Designing a minibinder for a polymerase beta nucleotidyltransferase domain-containing protein

Target, a polymerase beta nucleotidyltransferase domain-containing protein: MNTTKHSLKLSQKEAVVKKISSYLHGECDEITAAYLFGSFVTEDSFADIDLGIITNVEPESSLNYELNLESKLERVIKYPMDIRIINRAPLSFCQSVIRNGRIVVDRDPNMRADFEGLILKKYFDFAPFHRRYLQEVINAPI

Starting binder: GLSPAERRLYDEILRAMRHARAGITEGDRQAIARELARPGGVEKVVRKLLLILSDDPDAANLFADALREYARA

A model of the two together, with the target as the first chain:
């Protein structure tokens, strides 16, 4: 659990967003879409910066990719990051990212629209089952 | 290297991922071990695994048990 909270003015947040976007555009050609989401986007304070990404090719190890990219970006922006490849992430997570997220990379808008449409369709077909299951897992003691 | 407590947690993480049929690659194993050895790395690994295991409550429970044991060490 990360208990350190950060609070930034809007202009400071926008500078951080610009750094993230610039890094992803310059260094990560495989990332076709990226969303900032979570408390960094929606709240006055945040513990880390949540980033959901769609890649054009899924890496051999998503964990290795995510952790390495977090490490590289954290050196640039100096805030903790939580980066998730959402190509095949659980539907409720993908839905929350696309519903609440702010686009910072959009190399293929038609692909992104197709992805979002598919996620929303699947999510609403299975939402009652998915929400109950996730509540049980999320509420488990840690 | 990993401490004895970190090594036990690592082994239990791999057990939970196998239970979930998450498809453990060599890259996954190396990434988890590297991160567990870093300051704050256990917390990052926990956050990653909670999402990965979210569709398998039995695997999530195995992982939760492993975390409780680690916290006692």
């Amino acid at each position: 659990m990360n208990t350190t909270k950060h609070s930034l003015k809007l202009s400071q947040k926008e500078a951080v967003v610009k750094k993230i976007s610039s890094y992803l555009h310059g260094e990560c050609d495989e990332i076709t879409a990226a969303y900032l989401f979570g408390s960094f986007v929606t709240e006055d304070s945040f513990a880390d910066i949540d980033l959901g990404i769609i890649t054009n090719v899924e890496p051999e190890s998503s964990l290795n990719y995510e952790l390495n990219l977090e490490s590289k970006l954290e050196r640039v922006i100096k805030y903790p990051m939580d980066i998730r490849i959402i190509n095949r992430a659980p539907l409720s997570f993908c839905q929350s990212v696309i519903r609440n997220g702010r686009i910072v990379v959009d190399r293929d808008p038609n692909m992104r629209a197709d992805f979002e449409g598919l996620i929303l369709k699947k999510y609403f077909d299975f939402a009652p089952f998915h929400r109950r299951y996730l509540q049980e897992v999320i509420n488990a003691p840690i | 290297g990993l401490s004895p407590a970190e090594r036990r947690l690592y082994d239990e993480i791999l057990r939970a991922m196998r239970h979930a049929r998450a498809g453990i690659t060599e890259g996954d194993r190396q990434a988890i071990a590297r991160e567990l050895a870093r300051p704050g790395g256990v917390e990052k690994v926990v956050r990653k695994l909670l999402l990965i295991l979210s569709d398998d409550p039995d695997a999530a429970n195995l992982f939760a048990d492993a975390l409780r044991e680690y916290a006692r060490a």

All structures and binding outcomes here were computed predictions, not measurements.

The first mutant changed the binder's aspartate 28 to glutamine, lysine 48 to histidine and serine 54 to aspartate. Its predicted complex appeared far less stable than that of the starting design, which remained the incumbent. Asp28, in helix 2, had hydrogen-bonded to target Ser61, and Lys48, in helix 3, had formed salt bridges with target Glu66, Glu70 and Asp82. The mutant could not be placed reliably, leaving the responsible change unknown.

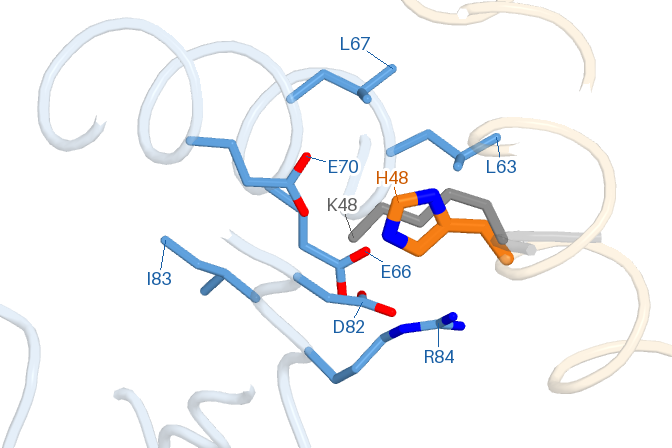
Lysine 48 to histidine, overlaid on the earlier pose near target Glu66, Glu70 and Asp82, with the old side chain gray, the new one orange and target residues blue. These views use one predicted model apiece and draw its polar contacts as dashes; the text goes by what most predictions agree on, which may be fewer bonds.

Next came glutamate 35 to valine, aspartate 55 to isoleucine and aspartate 56 to leucine. The predicted consequence was greatly weakened binding, with no dependable pose. Glu35 had rested against target Leu67, which a shorter valine might not reach. The two loop aspartates had made little or no contact.

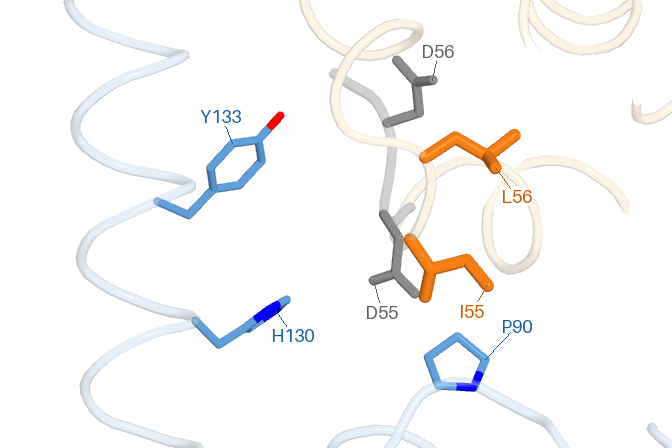
Aspartate 55 to isoleucine and aspartate 56 to leucine, with target Pro90, His130 and Tyr133.

Valine 46 to asparagine, lysine 48 to arginine and serine 54 to phenylalanine, all in helix 3, were scored together as a probable severe impairment. No convincing complex emerged. Only Lys48 had been substantially engaged, and arginine, though still positive, may have been too bulky for its place beside target Leu63 and Leu67.

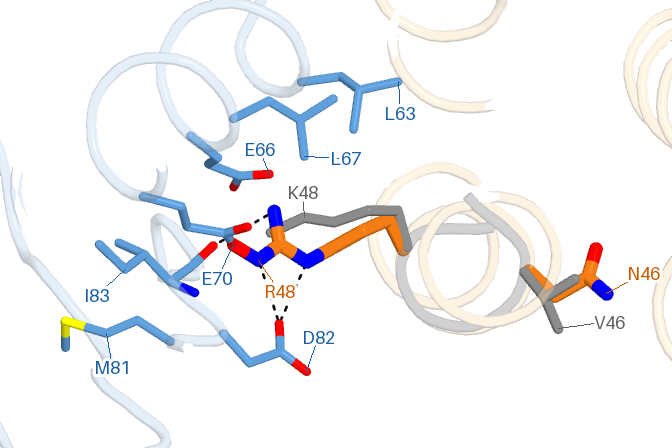
Lysine 48 to arginine and valine 46 to asparagine, with target Leu63, Glu66, Leu67 and Glu70.

With glycine 27 to asparagine, glutamate 43 to glutamine and isoleucine 52 to proline in place, the target was predicted to be engaged worse than by the incumbent. Asn27 gained a hydrogen bond to target Glu60, and Gln43 still lay against target Met1 but lost the bond to the target's Asn2 backbone. Pro52 gave up isoleucine's packing against target Leu63 and may also have distorted helix 3.

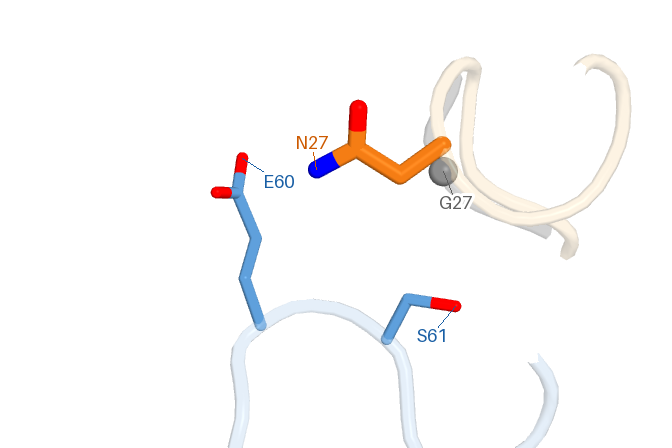
Glycine 27 to asparagine, with target Glu60 and Ser61.

Carrying glutamate 12 to glycine and lysine 48 to histidine, the modelled complex appeared more stable, and this mutant became the incumbent. Position 12, in helix 1, made no lasting contact either way. His48 traded lysine's salt bridges for hydrogen bonds to target Glu66 and Glu70, while still lying against target Leu63, Leu67 and Arg84. A largely neutral ring plausibly eased repulsion from Arg84. The first mutant had also carried His48, which suggested that its other changes had caused its trouble.

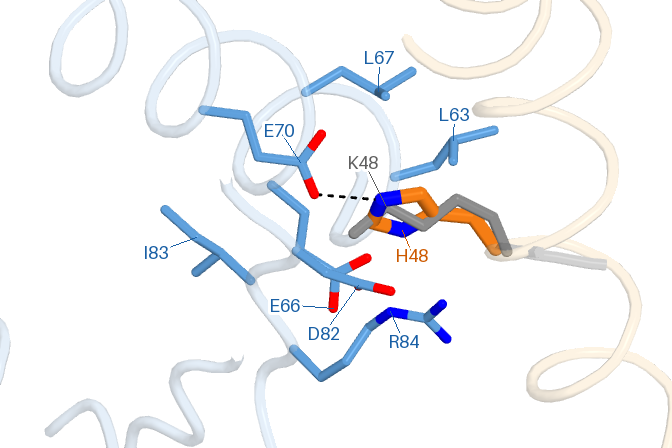
Lysine 48 to histidine, with target Leu63, Glu66, Leu67, Glu70 and Arg84.

The predicted consequence of threonine 25 to leucine, glycine 27 to serine and aspartate 55 to tyrosine was much weaker binding. Leu25 touched target Glu60 and Ser61 but could not keep threonine's hydrogen bond to Glu60, and Ser27 added little. Tyr55 gained a hydrogen bond to target Ser92, while binder Ile52 slipped off target Leu63. These modest shifts did not explain so large a drop.

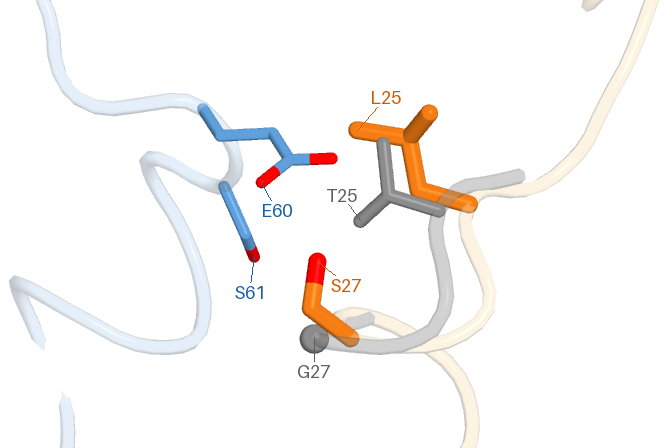
Threonine 25 to leucine and glycine 27 to serine, with target Glu60 and Ser61.

Alanine 31 to asparagine, leucine 49 to isoleucine and leucine 51 to methionine amounted to a probable major impairment, and the model found no secure placement. Ala31 had sat against target Asn64, perhaps with little room to grow. Leu49 had only grazed target Leu63, whereas Leu51 had nestled against target Arg84, Pro90 and Phe93, where flexible methionine might fit less well.

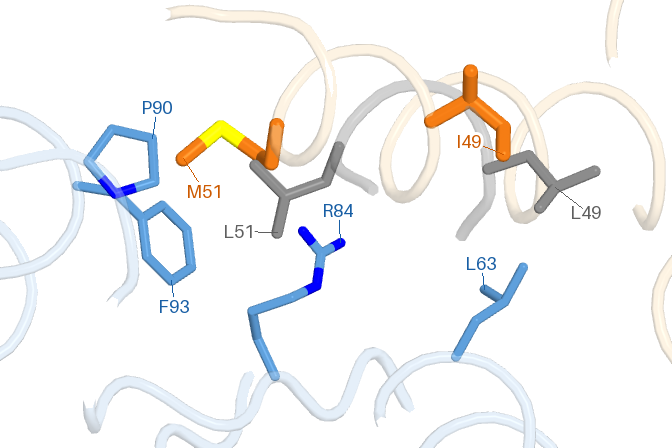
Leucine 51 to methionine and leucine 49 to isoleucine, with target Leu63, Arg84, Pro90 and Phe93.

With glycine 27 to asparagine, glutamate 35 to leucine and arginine 47 to glutamine, predicted engagement was far poorer than the incumbent's, and the pose was uncertain. Arg47 had formed salt bridges with target Asp48 and Asp82, which neutral glutamine could not replace. Altering Glu35 beside target Leu67 may have contributed too.

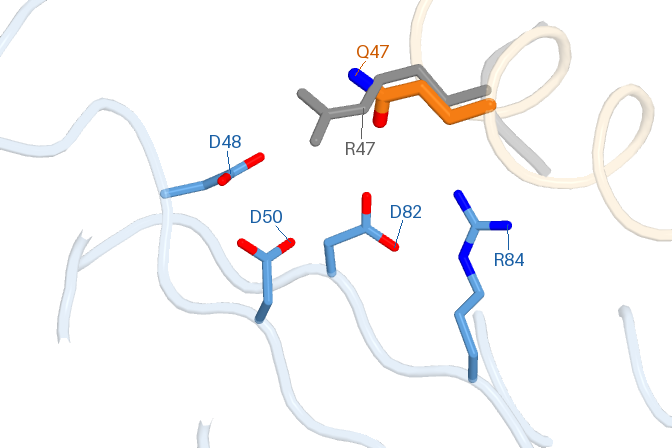
Arginine 47 to glutamine, overlaid on the earlier pose near target Asp48, Asp82 and Arg84.

Carrying lysine 44 to methionine, leucine 49 to tyrosine, serine 54 to glycine and aspartate 55 to glutamate, the computed complex appeared far less stable and had no trustworthy pose. Lys44 had paired with target Glu70 and Glu74 and hydrogen-bonded to the target's Met81 backbone. Methionine offered similar length without the charged amine, a plausible cause among several.

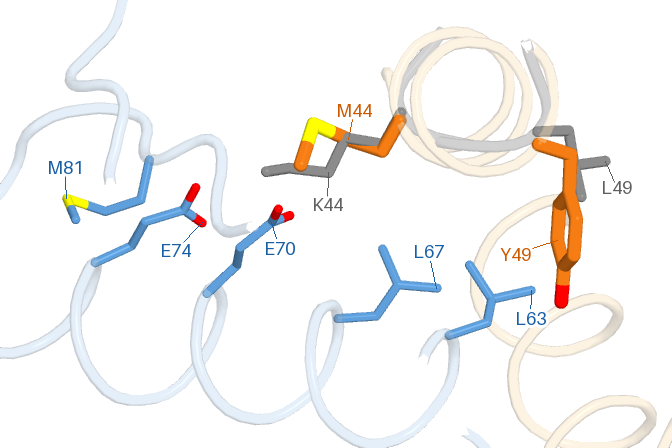
Lysine 44 to methionine and leucine 49 to tyrosine, overlaid on the earlier pose near target Leu63, Glu70, Glu74 and Met81.

Aspartate 28 to glutamine, alanine 31 to isoleucine, arginine 38 to tyrosine and leucine 51 to glutamine led to sharply weakened predicted binding. The binder found no settled position. Gln51 put a polar amide where leucine had met target Pro90 and Phe93, and the larger residues at 28 and 31 may have disturbed helix 2 beside target Ser61 and Asn64.

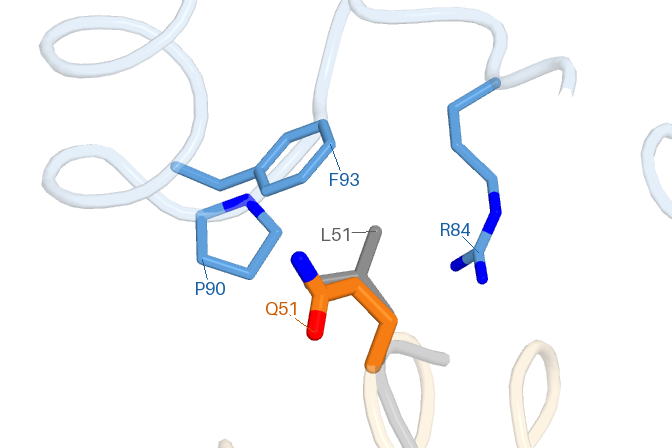
Leucine 51 to glutamine, overlaid on the earlier pose near target Arg84, Pro90 and Phe93.

Glutamate 26 to serine, arginine 34 to alanine and histidine 48 to threonine were predicted to be a severe impairment, again without a reliable pose. Alanine could not reproduce Arg34's hydrogen bonds to target Asn64 and Asn68, and threonine was probably too short to reach both target Glu66 and Glu70.

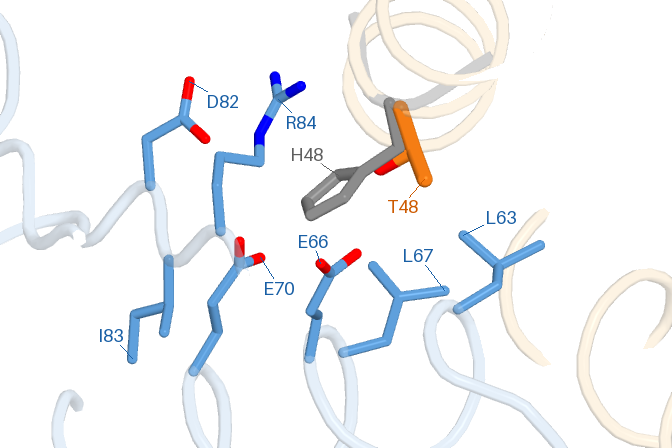
Histidine 48 to threonine, overlaid on the earlier pose near target Leu63, Glu66 and Glu70.

With aspartate 28 to tyrosine and leucine 49 to arginine in place, the target was engaged far worse in the model, and the placement was doubtful. A large ring replaced the small acid that had bonded to target Ser61, and a charge replaced a leucine bordering target Leu63. Either could have been disruptive.

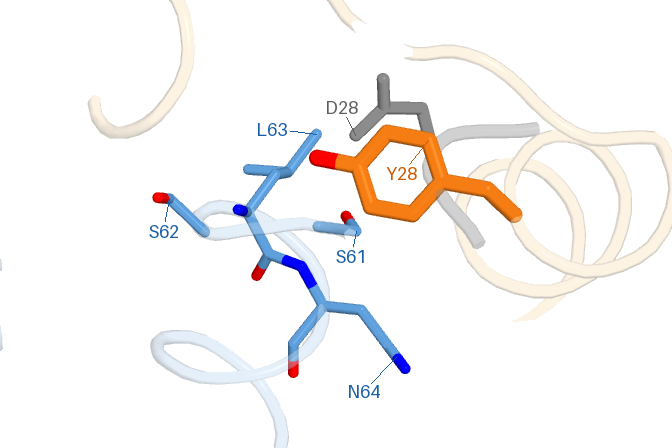
Aspartate 28 to tyrosine, overlaid on the earlier pose near target Ser61, Ser62, Leu63 and Asn64.

Carrying glycine 27 to lysine, valine 45 to leucine and isoleucine 52 to arginine, the predicted complex appeared more stable, making this mutant the incumbent. Arg52 kept isoleucine's contact with target Leu63 and added a hydrogen bond to target Ser62 and a salt bridge to target Glu66. Its long stem and charged tip seemed to suit a leucine flanked by polar residues. Lys27 lay against target Glu60, although binder Thr25 lost its hydrogen bond there, and Leu45 brushed target Leu63 and Leu67. The credit could not be divided.

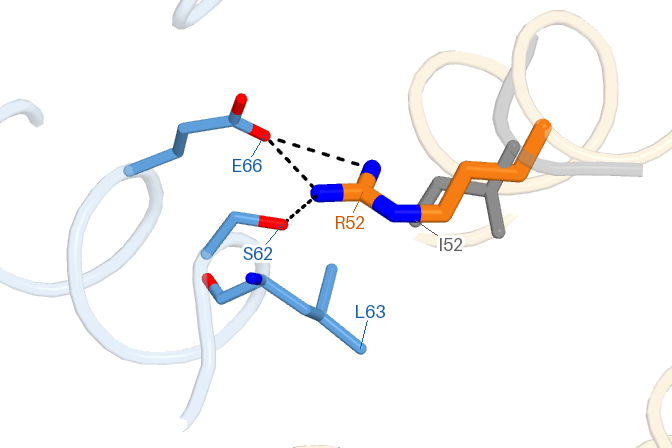
Isoleucine 52 to arginine, with target Ser62, Leu63 and Glu66.

The expected consequence of threonine 25 to glutamate, histidine 48 to lysine, leucine 51 to tyrosine and serine 54 to proline was far weaker binding, with no credible pose. Lys48 had been workable in the starting design, so that reversal seemed insufficient as an explanation. Glu25 may have repelled target Glu60, Tyr51 may have crowded target Phe93, and proline may have strained helix 3.

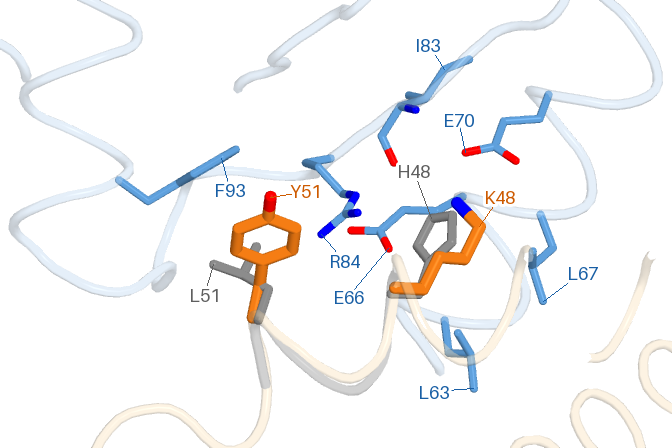
Histidine 48 to lysine and leucine 51 to tyrosine, overlaid on the earlier pose near target Glu66, Glu70, Arg84 and Phe93.

Aspartate 56 to serine and alanine 73 to serine were a probable wash in the prediction, and the incumbent stayed. Neither loop position held a steady contact before or after, although binder Glu43 settled against target Met1.

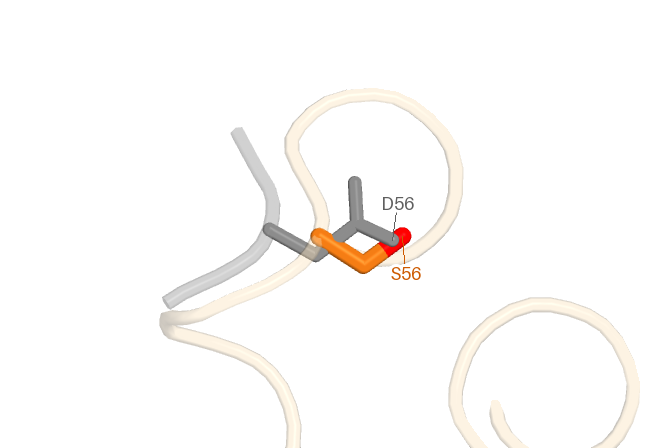
Aspartate 56 to serine, with no target residue near enough to draw.

With aspartate 28 to asparagine, arginine 34 to glutamate, leucine 51 to arginine and arginine 52 to phenylalanine, modelled engagement was far worse and the pose unresolved. Phe52 could not keep arginine's polar bonds to target Ser62 and Glu66, and Arg51 put a positive charge near target Arg84. The helix 2 changes also risked the hydrogen bonds to target Ser61 and Asn64.

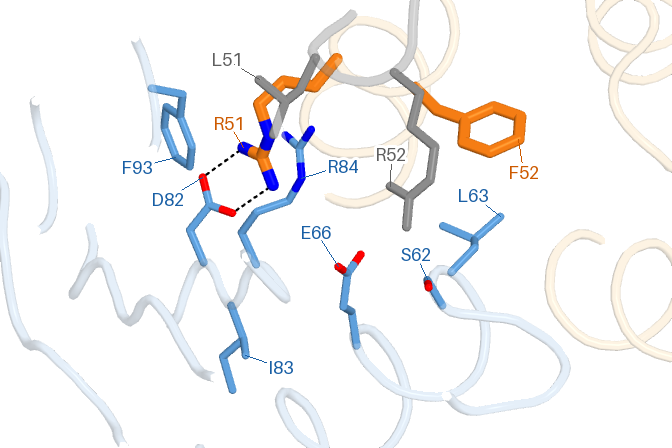
Leucine 51 to arginine and arginine 52 to phenylalanine, with target Ser62, Glu66, Arg84 and Phe93.

Carrying glutamate 43 to alanine, phenylalanine 63 to leucine and alanine 73 to serine, the computed complex appeared more stable, and all three were kept. Ala43 only skimmed target Met1, and binder positions 63 and 73 had no steady contact. Binder Leu45 now sat against target Leu63, perhaps through a small shift in the fold, but the contacts explained little.

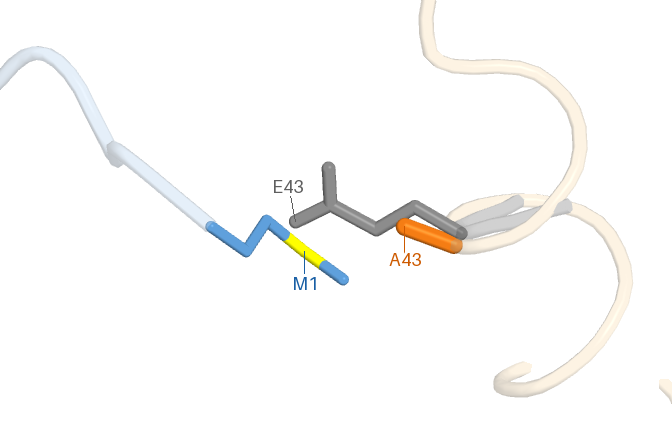
Glutamate 43 to alanine, with target Met1.

Alanine 22 to isoleucine, valine 46 to alanine, leucine 49 to isoleucine and asparagine 61 to arginine gave strengthened predicted binding and a new incumbent. Ile49 pressed against target Leu63, which leucine had only grazed, while binder Thr25 left target Glu60. The other changed positions made no lasting contact. Closer hydrophobic packing may have helped, though Ile49 had earlier accompanied a large loss alongside changes at 31 and 51.

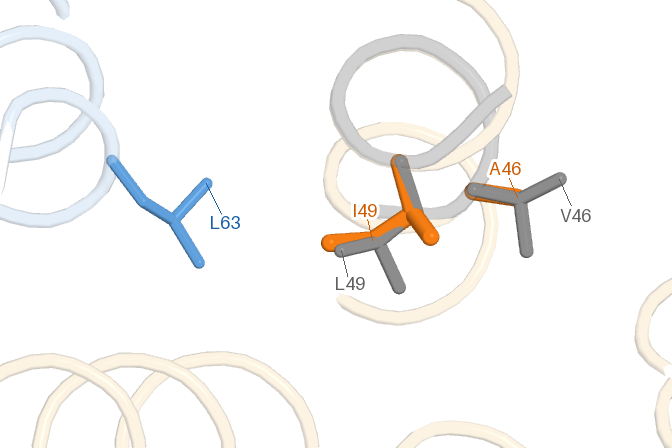
Leucine 49 to isoleucine and valine 46 to alanine, with target Leu63.

Isoleucine 32 to tryptophan, glutamate 35 to methionine and arginine 47 to glutamine were scored as a probable severe impairment, with no dependable placement. Tryptophan may have overfilled Ile32's space against target Leu63, and glutamine could not keep the salt bridge to target Asp82. As before, positions 35 and 47 changed together, so their effects were inseparable.

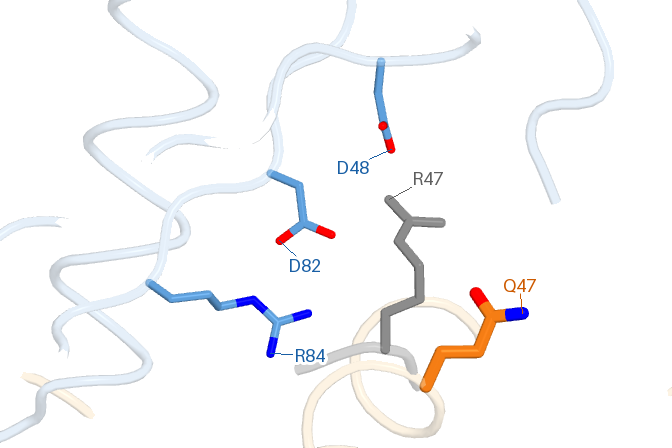
Arginine 47 to glutamine, overlaid on the earlier pose near target Asp48, Asp82 and Arg84.

The best design was therefore the mutant that added Ile22, Ala46, Ile49 and Arg61 to the earlier accepted changes. It was predicted to bind far better than the start, with a confidently modelled interface.

Final binder: GLSPAERRLYDGILRAMRHARIGITEKDRQAIARELARPGGVAKLARHILLRLSDDPDAARLLADALREYARS

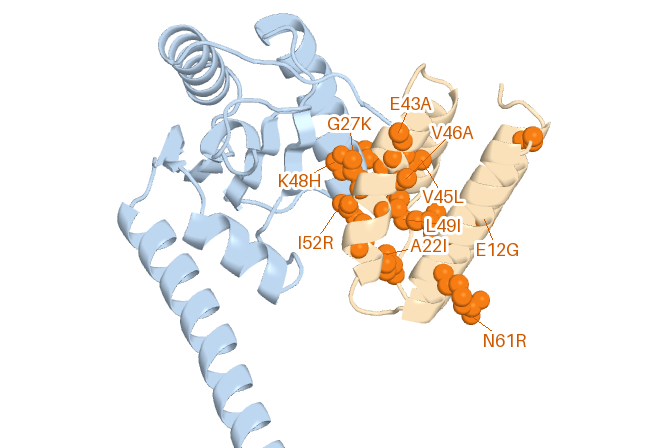
The final complex, with the target pale blue, the binder pale orange and side chains that differ from the start as orange spheres.

The predictions favored helices 2 and 3 enclosing target Leu63 with aliphatic side chains at binder positions 32, 45 and 49, and Leu51 covering target Pro90 and Phe93. Around this core they favored positive residues facing the target's acids: Lys27 at Glu60, Lys44 at Glu70 and Glu74, Arg47 at Asp82, and Arg52 at Glu66. Position 48, between the target's glutamates and its Arg84, seemed best served by histidine. Along helix 2, the favored design kept Asp28 bonded to target Ser61, a small Ala31 and a hydrogen-bonding Arg34 at target Asn64, and Glu35 against target Leu67.

The predictions disfavored mutants that removed the charge at 44 or 47, put proline in helix 3, enlarged 31 or 32, or replaced Asp28, Arg34, Glu35 or Leu51. Since no change was tried alone, these preferences remained inferences from groups of changes.